# Designing a nanobody against an HMA domain-containing protein

The target is an HMA domain-containing protein from Bacteroidota, or possibly one domain of it.

Target sequence: MATLKFKTTLMCSGCVSKVQGPLDKMEGVQNWTVDTDSADKTLTVEVDNPEVGEKVTEAVKKFGFECEPA

Starting nanobody, numbered sequentially along the chain: QVQLQESGGGLEQAGDSLRLSCAASGLTDDSYAMGWFRQAPGKEREFVAYINGLSGKTYYTNSVKGRFTISRDNAKNTVYLQMNSLKPEDTAVYYCARIDFYTGRPAERLMAYWGQGTQVTVSS

The two are predicted to dock like this:
């Protein structure tokens, strides 16, 4: 199990609610957090394998948000 | 800064009901998870109930399932714990807690803010 961090543009609860469902359902993601008060709007995920990080990035970007490894 | 104030504690008899309230103040987003913990004398603090602010999904410890209900009034930034069918084993100080970020699954170690606690005492 690994912890991955991403810089995002998830600025508020409305933004987070759009990615909540996909992240909750994503195989290999044990948990996630978003700190919308931080400068980077950091998304932290606990994953089974680091390879899951590409799926996380793609899912967040699909809704029009930026998401890059931190 | 976020402050949490519990109210509603008191002395009850077994089988009675009691509703606890936790009012949040400060710069509060109603989408964060909030919950209740309790600590009986001589025991470690234990999880009682959470409500996820984004999904509204609720979680309960096994010993309170079917008896306790957590709910939230977003307009008042207040979380409630309705405690039915109280037992002497429910005697404890009840603490309200809140996370300072969004999460898929709340946990005690994620709690950033704690209330001062309210005493609930249940006699037979």
């Amino acid at each position: 199990m690994a912890t991955l961090k991403f810089k995002t543009t998830l600025m508020c609860s409305g933004c987070v609610s759009k990615v909540q469902g996909p992240l909750d359902k994503m195989e290999g993601v044990q948990n996630w957090t978003v700190d919308t008060d931080s400068a980077d709007k950091t998304l932290t995920v606990e994953v089974d394998n680091p390879e899951v990080g590409e799926k996380v990035t793609e899912a967040v970007k699909k809704f029009g948000f930026e998401c890059e490894p931190a | 800064q976020v402050q949490l104030q519990e109210s509603g504690g008191g002395l009850e008899q077994a089988g009675d009901s009691l509703r606890l309230s936790c009012a949040a103040s400060g710069l509060t987003d109603d989408s964060y998870a909030m919950g209740w913990f309790r600590q009986a004398p001589g025991k470690e603090r234990e999880f009682v109930a959470y409500i996820n602010g984004l999904s509204g999904k609720t979680y309960y410890t096994n010993s309170v399932k079917g008896r306790f209900t957590i709910s939230r009034d977003n307009a008042k930034n207040t979380v409630y714990l309705q405690m039915n069918s109280l037992k002497p084993e429910d005697t404890a100080v009840y603490y309200c807690a809140r996370i300072d970020f969004y999460t898929g699954r709340p946990a005690e170690r994620l709690m950033a803010y704690w209330g001062q606690g309210t005493q609930v005492t249940v006699s037979s």

Every structure and outcome here is a computer prediction, with no laboratory measurement behind it.

## The CDR3 loop

Problem: True or false: compared with the starting nanobody, D100T in CDR3 changes predicted binding very little.

Solution: False; predicted binding improves, and this design becomes the running best. The starting nanobody cannot be reliably placed on the target, whereas this one can, with Thr100 just grazing target Asp37. Removing a negative charge near that aspartate may relieve repulsion.

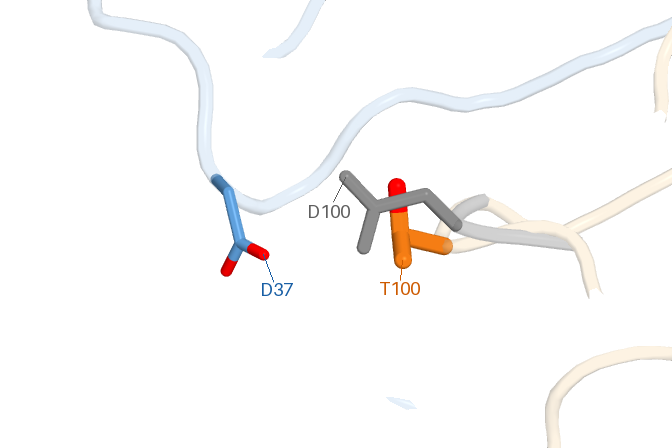
D100T beside target Asp37, with the old side chain gray, the new one orange and the target blue. Throughout, dashed lines are the polar contacts of just the one model drawn; the discussion ignores those that don't recur across predictions.

Problem: What is the effect of F101L on predicted binding?

Solution: Positive, so Leu101 is kept. Both side chains rest against Thr33 and Asp35 on a target strand, and binder Ser55 gains a backbone hydrogen bond to target Gln20. The smaller leucine may fit this surface better than a rigid ring.

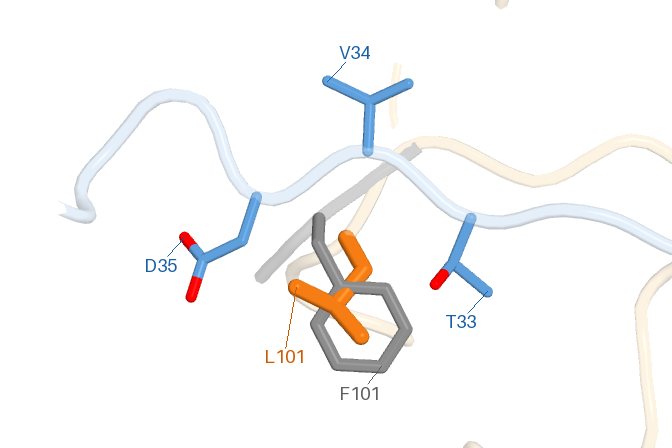
F101L with target Thr33, Val34 and Asp35.

Problem: Could you say whether I99T is predicted to favour binding?

Solution: No, it is unfavourable, and Ile99 stays. Neither residue keeps a contact with the target. Binder Arg105 gains packing against target Asn31, but the Ser55 bond disappears, suggesting an indirect effect on loop shape.

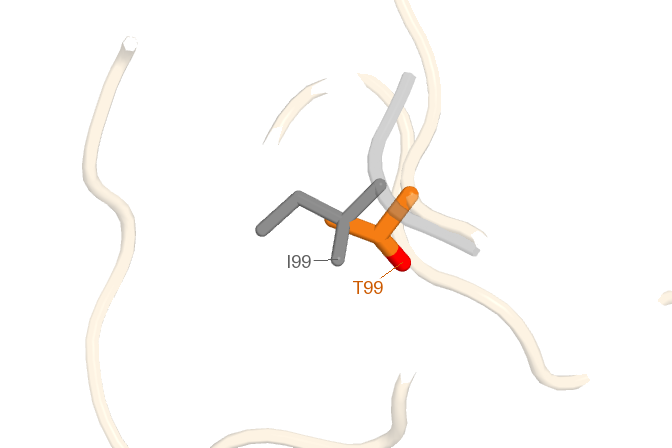
I99T, with no target residue near enough to show.

Problem: True or false: compared with the running best, G104I changes predicted binding very little.

Solution: False; predicted binding deteriorates sharply, and Gly104 stays. The glycine's backbone hydrogen-bonds to target Asn31 and to the backbone of target Trp32. With isoleucine, no reliable complex emerges, perhaps because so close an approach leaves no room for a branched side chain.

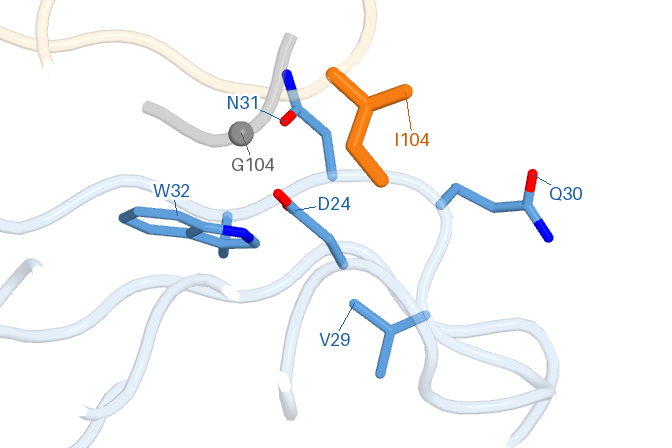
G104I overlaid on the earlier pose, with target Asp24 and Val29 to Trp32.

Problem: What is the predicted effect of Y102K on binding?

Solution: Strongly negative, so Tyr102 stays. The tyrosine lies against target Ser13, Val16 and Thr36 and pairs backbones with target Val34, while the lysine design finds no convincing placement. A flexible, charged chain probably cannot replace the ring's broad packing surface.

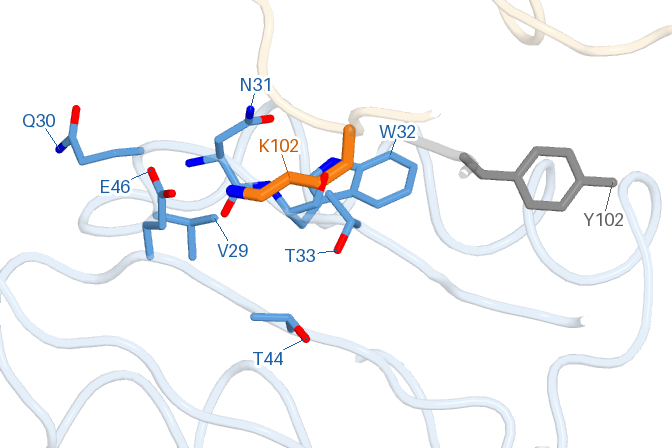
Y102K overlaid on the earlier pose, with target Val29 to Thr33, Thr44 and Glu46.

Problem: Is L101P a favourable replacement for predicted binding?

Solution: No, highly unfavourable; Leu101 stays. Leucine covers target Thr33 and Asp35, but with proline the binding arrangement becomes uncertain. Proline restricts the backbone and may distort the stretch that pairs with the target strand.

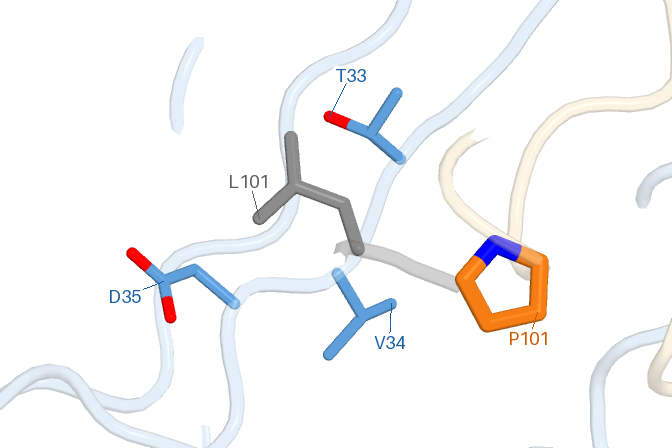
L101P overlaid on the earlier pose, with target Thr33, Val34 and Asp35.

## The CDR1 loop

Problem: True or false: D30S in CDR1 leaves predicted binding almost unchanged.

Solution: False; predicted binding improves, and Ser30 joins the running best. Neither residue holds a target contact, but binder Leu54 now settles against target Ser17 and Trp32, while the Ser55 bond is lost. The benefit seems indirect, perhaps a shift in how the neighbouring loops sit.

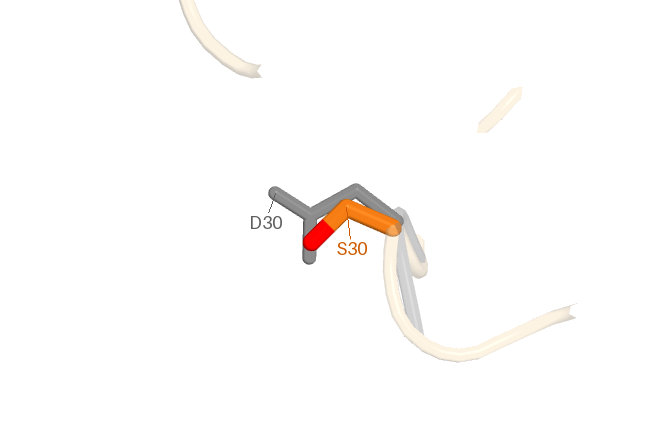
D30S, with no target residue close enough to draw.

## CDR3 and its flanks

Problem: How would you sum up the effect of R109A on predicted binding?

Solution: Strongly negative, so Arg109 stays. Its salt bridge to target Glu46 vanishes with the short, uncharged alanine, which probably explains much of the cost. Binder Leu54 also trades target Ser17 and Trp32 for Ser13, and binder Tyr102 loses a hydrogen bond to the Ser13 backbone.

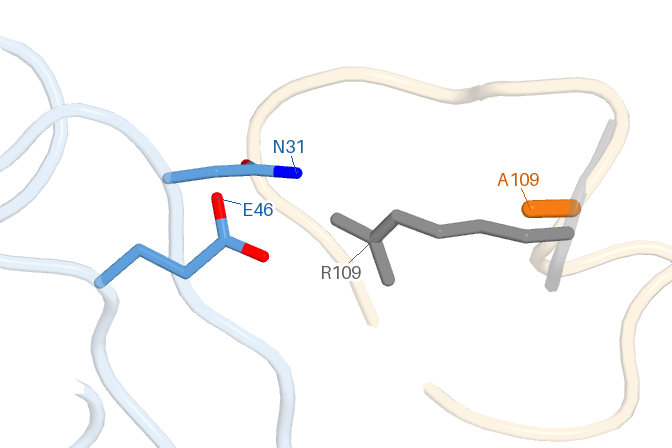
R109A with target Asn31 and Glu46.

Problem: Would T100G be expected to favour binding?

Solution: No, it is unfavourable, and Thr100 stays. Neither residue makes a lasting target contact here, though binder Leu54 exchanges target Trp32 for Ser13. Glycine also lacks the original aspartate's charge, so threonine may offer something more, such as a stiffer loop.

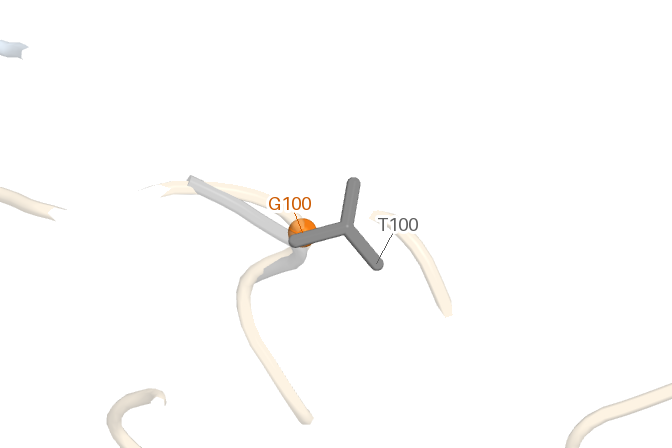
T100G, with no target residue within drawing range.

Problem: True or false: with Ser30 now in the binder, I99T changes predicted binding very little.

Solution: False; predicted binding deteriorates, this time greatly, and Ile99 stays. The position still has no stable target contact. Binder Leu54 moves from target Ser17 and Trp32 to Ser13 and Val16, Tyr102 loses its bond to target Ser13, and Arg105 gains packing against target Asn31. Both attempts suggest that the larger, nonpolar isoleucine supports the loop.

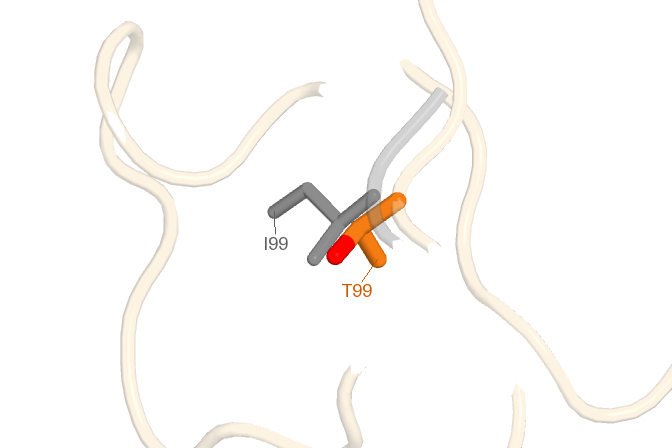
I99T in the Ser30 binder, with no target residue near enough to show.

Problem: Briefly, what does T103V do to predicted binding?

Solution: The effect is strongly negative; Thr103 stays. Threonine hydrogen-bonds to the backbone of target Trp32, whereas valine, similar in shape but without a hydroxyl, only leans on target Thr33. Binder Leu54 shifts as in the previous design, and Tyr102 again loses its Ser13 bond. A new hydrogen bond from binder Tyr32 to target Asp37 does not compensate, so the hydroxyl appears important.

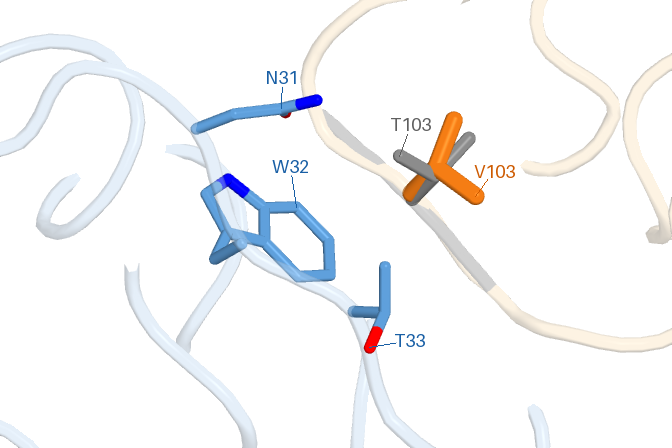
T103V with target Asn31, Trp32 and Thr33.

## Across the target's helix and strands

Problem: Could you say whether D29T in CDR1 favours predicted binding?

Solution: No, it is highly unfavourable; Asp29 stays. Aspartate brushes target Ser13, and threonine keeps no contact. Elsewhere, binder Leu54 leaves target Ser17, Leu110 leaves target Thr33, and Tyr102 loses its Ser13 bond. So faint a direct contact hardly explains the drop, which suggests a wider shift.

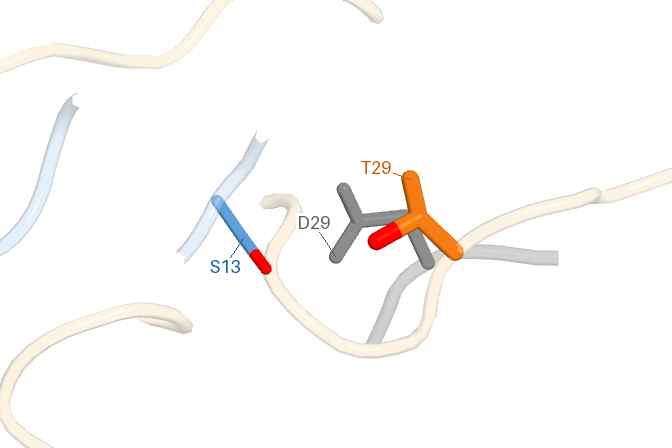
D29T beside target Ser13.

Problem: True or false: L101F, which restores the starting residue, changes predicted binding very little.

Solution: False; predicted binding deteriorates sharply, and Leu101 stays. Leucine touches target Thr33 and Asp35, but phenylalanine now reaches only Asp35, and binder Leu54 loses target Ser17. As with F101L, leucine seems the better fit.

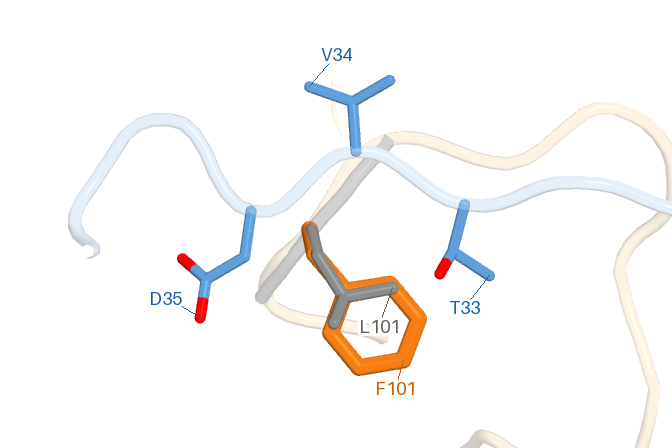
L101F with target Thr33, Val34 and Asp35.

Problem: What is the effect of L110Y in CDR3 on modelled binding?

Solution: Strongly negative, so Leu110 stays. Both residues lie against target Thr33, so the local contact does not explain the result. Binder Leu54 loses target Trp32, perhaps because the bulkier tyrosine tilts the nanobody.

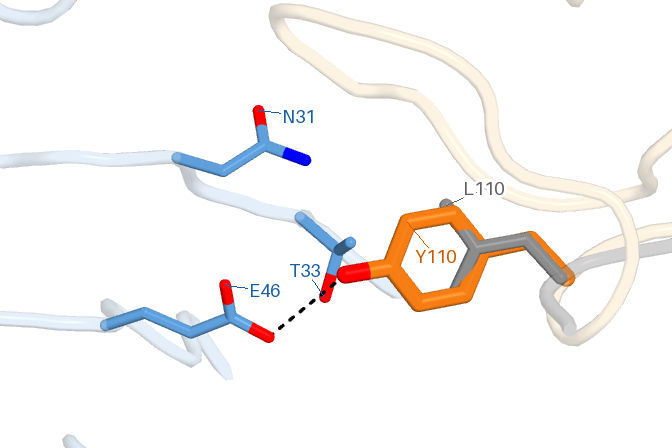
L110Y with target Asn31, Thr33 and Glu46.

Problem: Is L54H in CDR2 predicted to be favourable for binding?

Solution: No, highly unfavourable; Leu54 stays. Leucine spans Ser17 and Gln20 on the target's helix and Trp32 on its strand, while histidine meets only target Ser13. A nonpolar side chain probably suits the space beside the tryptophan better than a polar ring.

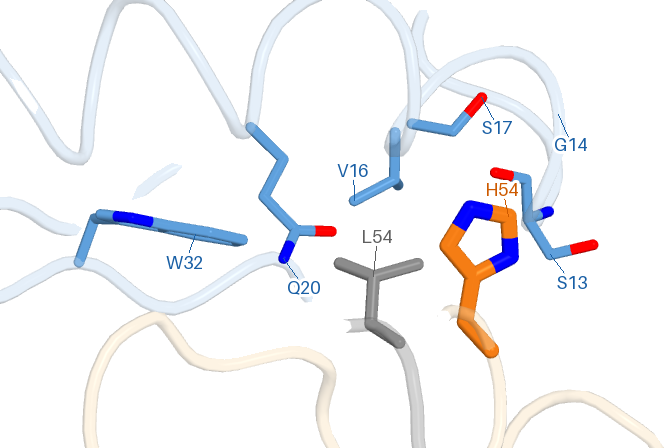
L54H with target Ser13, Gly14, Val16, Ser17, Gln20 and Trp32.

Problem: True or false: S31N in CDR1 makes little difference to predicted binding.

Solution: False; predicted binding deteriorates greatly, and Ser31 stays. Serine only skims target Ser13, whereas asparagine packs against it and adds a hydrogen bond. However, binder Leu54 swaps target Trp32 for Val16, and Tyr102 loses its own Ser13 bond. The new contacts may displace more useful ones.

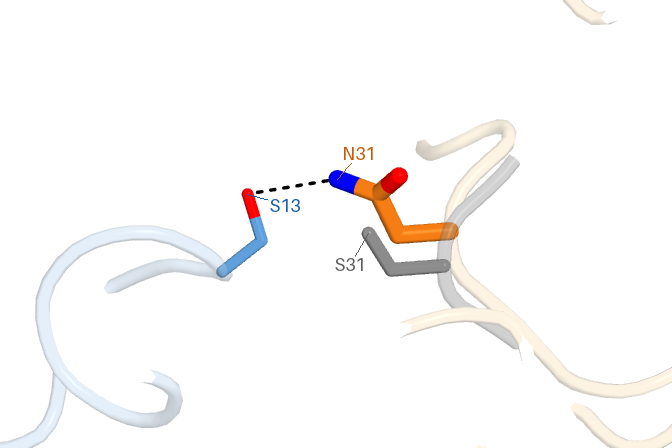
S31N beside target Ser13.

Problem: In short, what is the effect of R105G in CDR3 on predicted binding?

Solution: Strongly negative, so Arg105 stays. Its backbone hydrogen-bonds to target Asn31, and the glycine design cannot be placed with confidence. Glycine could in principle make the same bond, so the contact alone is no explanation; a second glycine beside Gly104 may leave the loop too flexible.

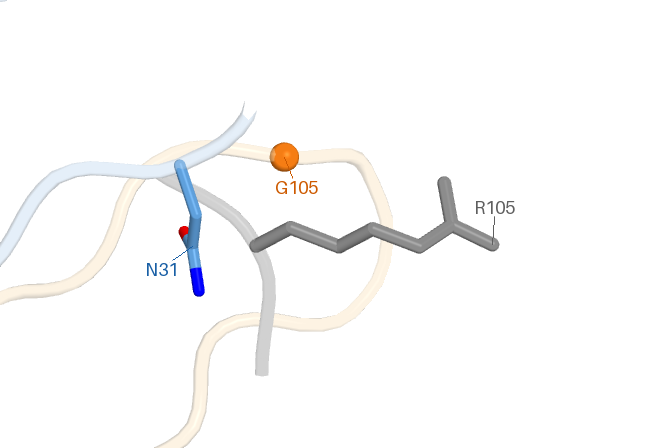
R105G overlaid on the earlier pose, with target Asn31.

## The whole interface

The best design overall is D30S/D100T/F101L. It is predicted to bind far better than the starting nanobody, with moderate confidence in the modelled interface.

Final sequence: QVQLQESGGGLEQAGDSLRLSCAASGLTDSSYAMGWFRQAPGKEREFVAYINGLSGKTYYTNSVKGRFTISRDNAKNTVYLQMNSLKPEDTAVYYCARITLYTGRPAERLMAYWGQGTQVTVSS

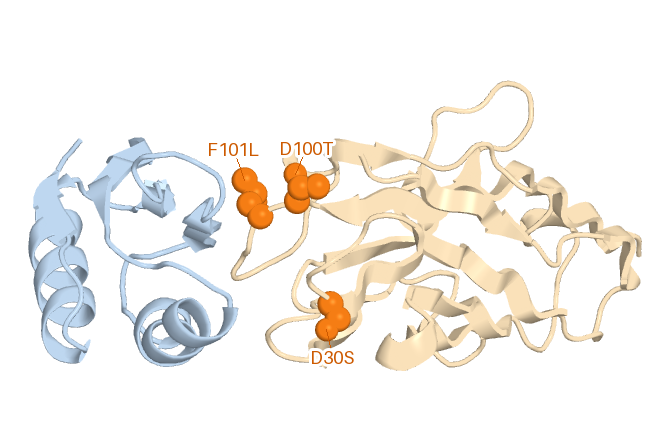
The final complex, with the target pale blue, the binder pale orange and the side chains changed by D30S/D100T/F101L as orange spheres.

The predictions favour a CDR3 that hydrogen-bonds along the target strand from Asn31 to Val34. On the binder, that means an aromatic Tyr102 that also reaches the helix, a hydroxyl at 103, glycine at 104 and arginine retained at 105. They also favour leucines at 101 and 110 against target Thr33, a positive Arg109 opposite target Glu46, and a nonpolar Leu54 between the target's helix and Trp32. In supporting binder positions, they prefer uncharged Ser30 and Thr100 to aspartate, with Asp29, Ser31 and Ile99 unchanged.

The predictions disfavour the rings tried at binder positions 54, 101 and 110, including proline at 101, as well as lysine at 102, bulk at 104 and glycine at 100 or 105. They also argue against gaining a peripheral hydrogen bond at the expense of the contacts made by Leu54 and Tyr102.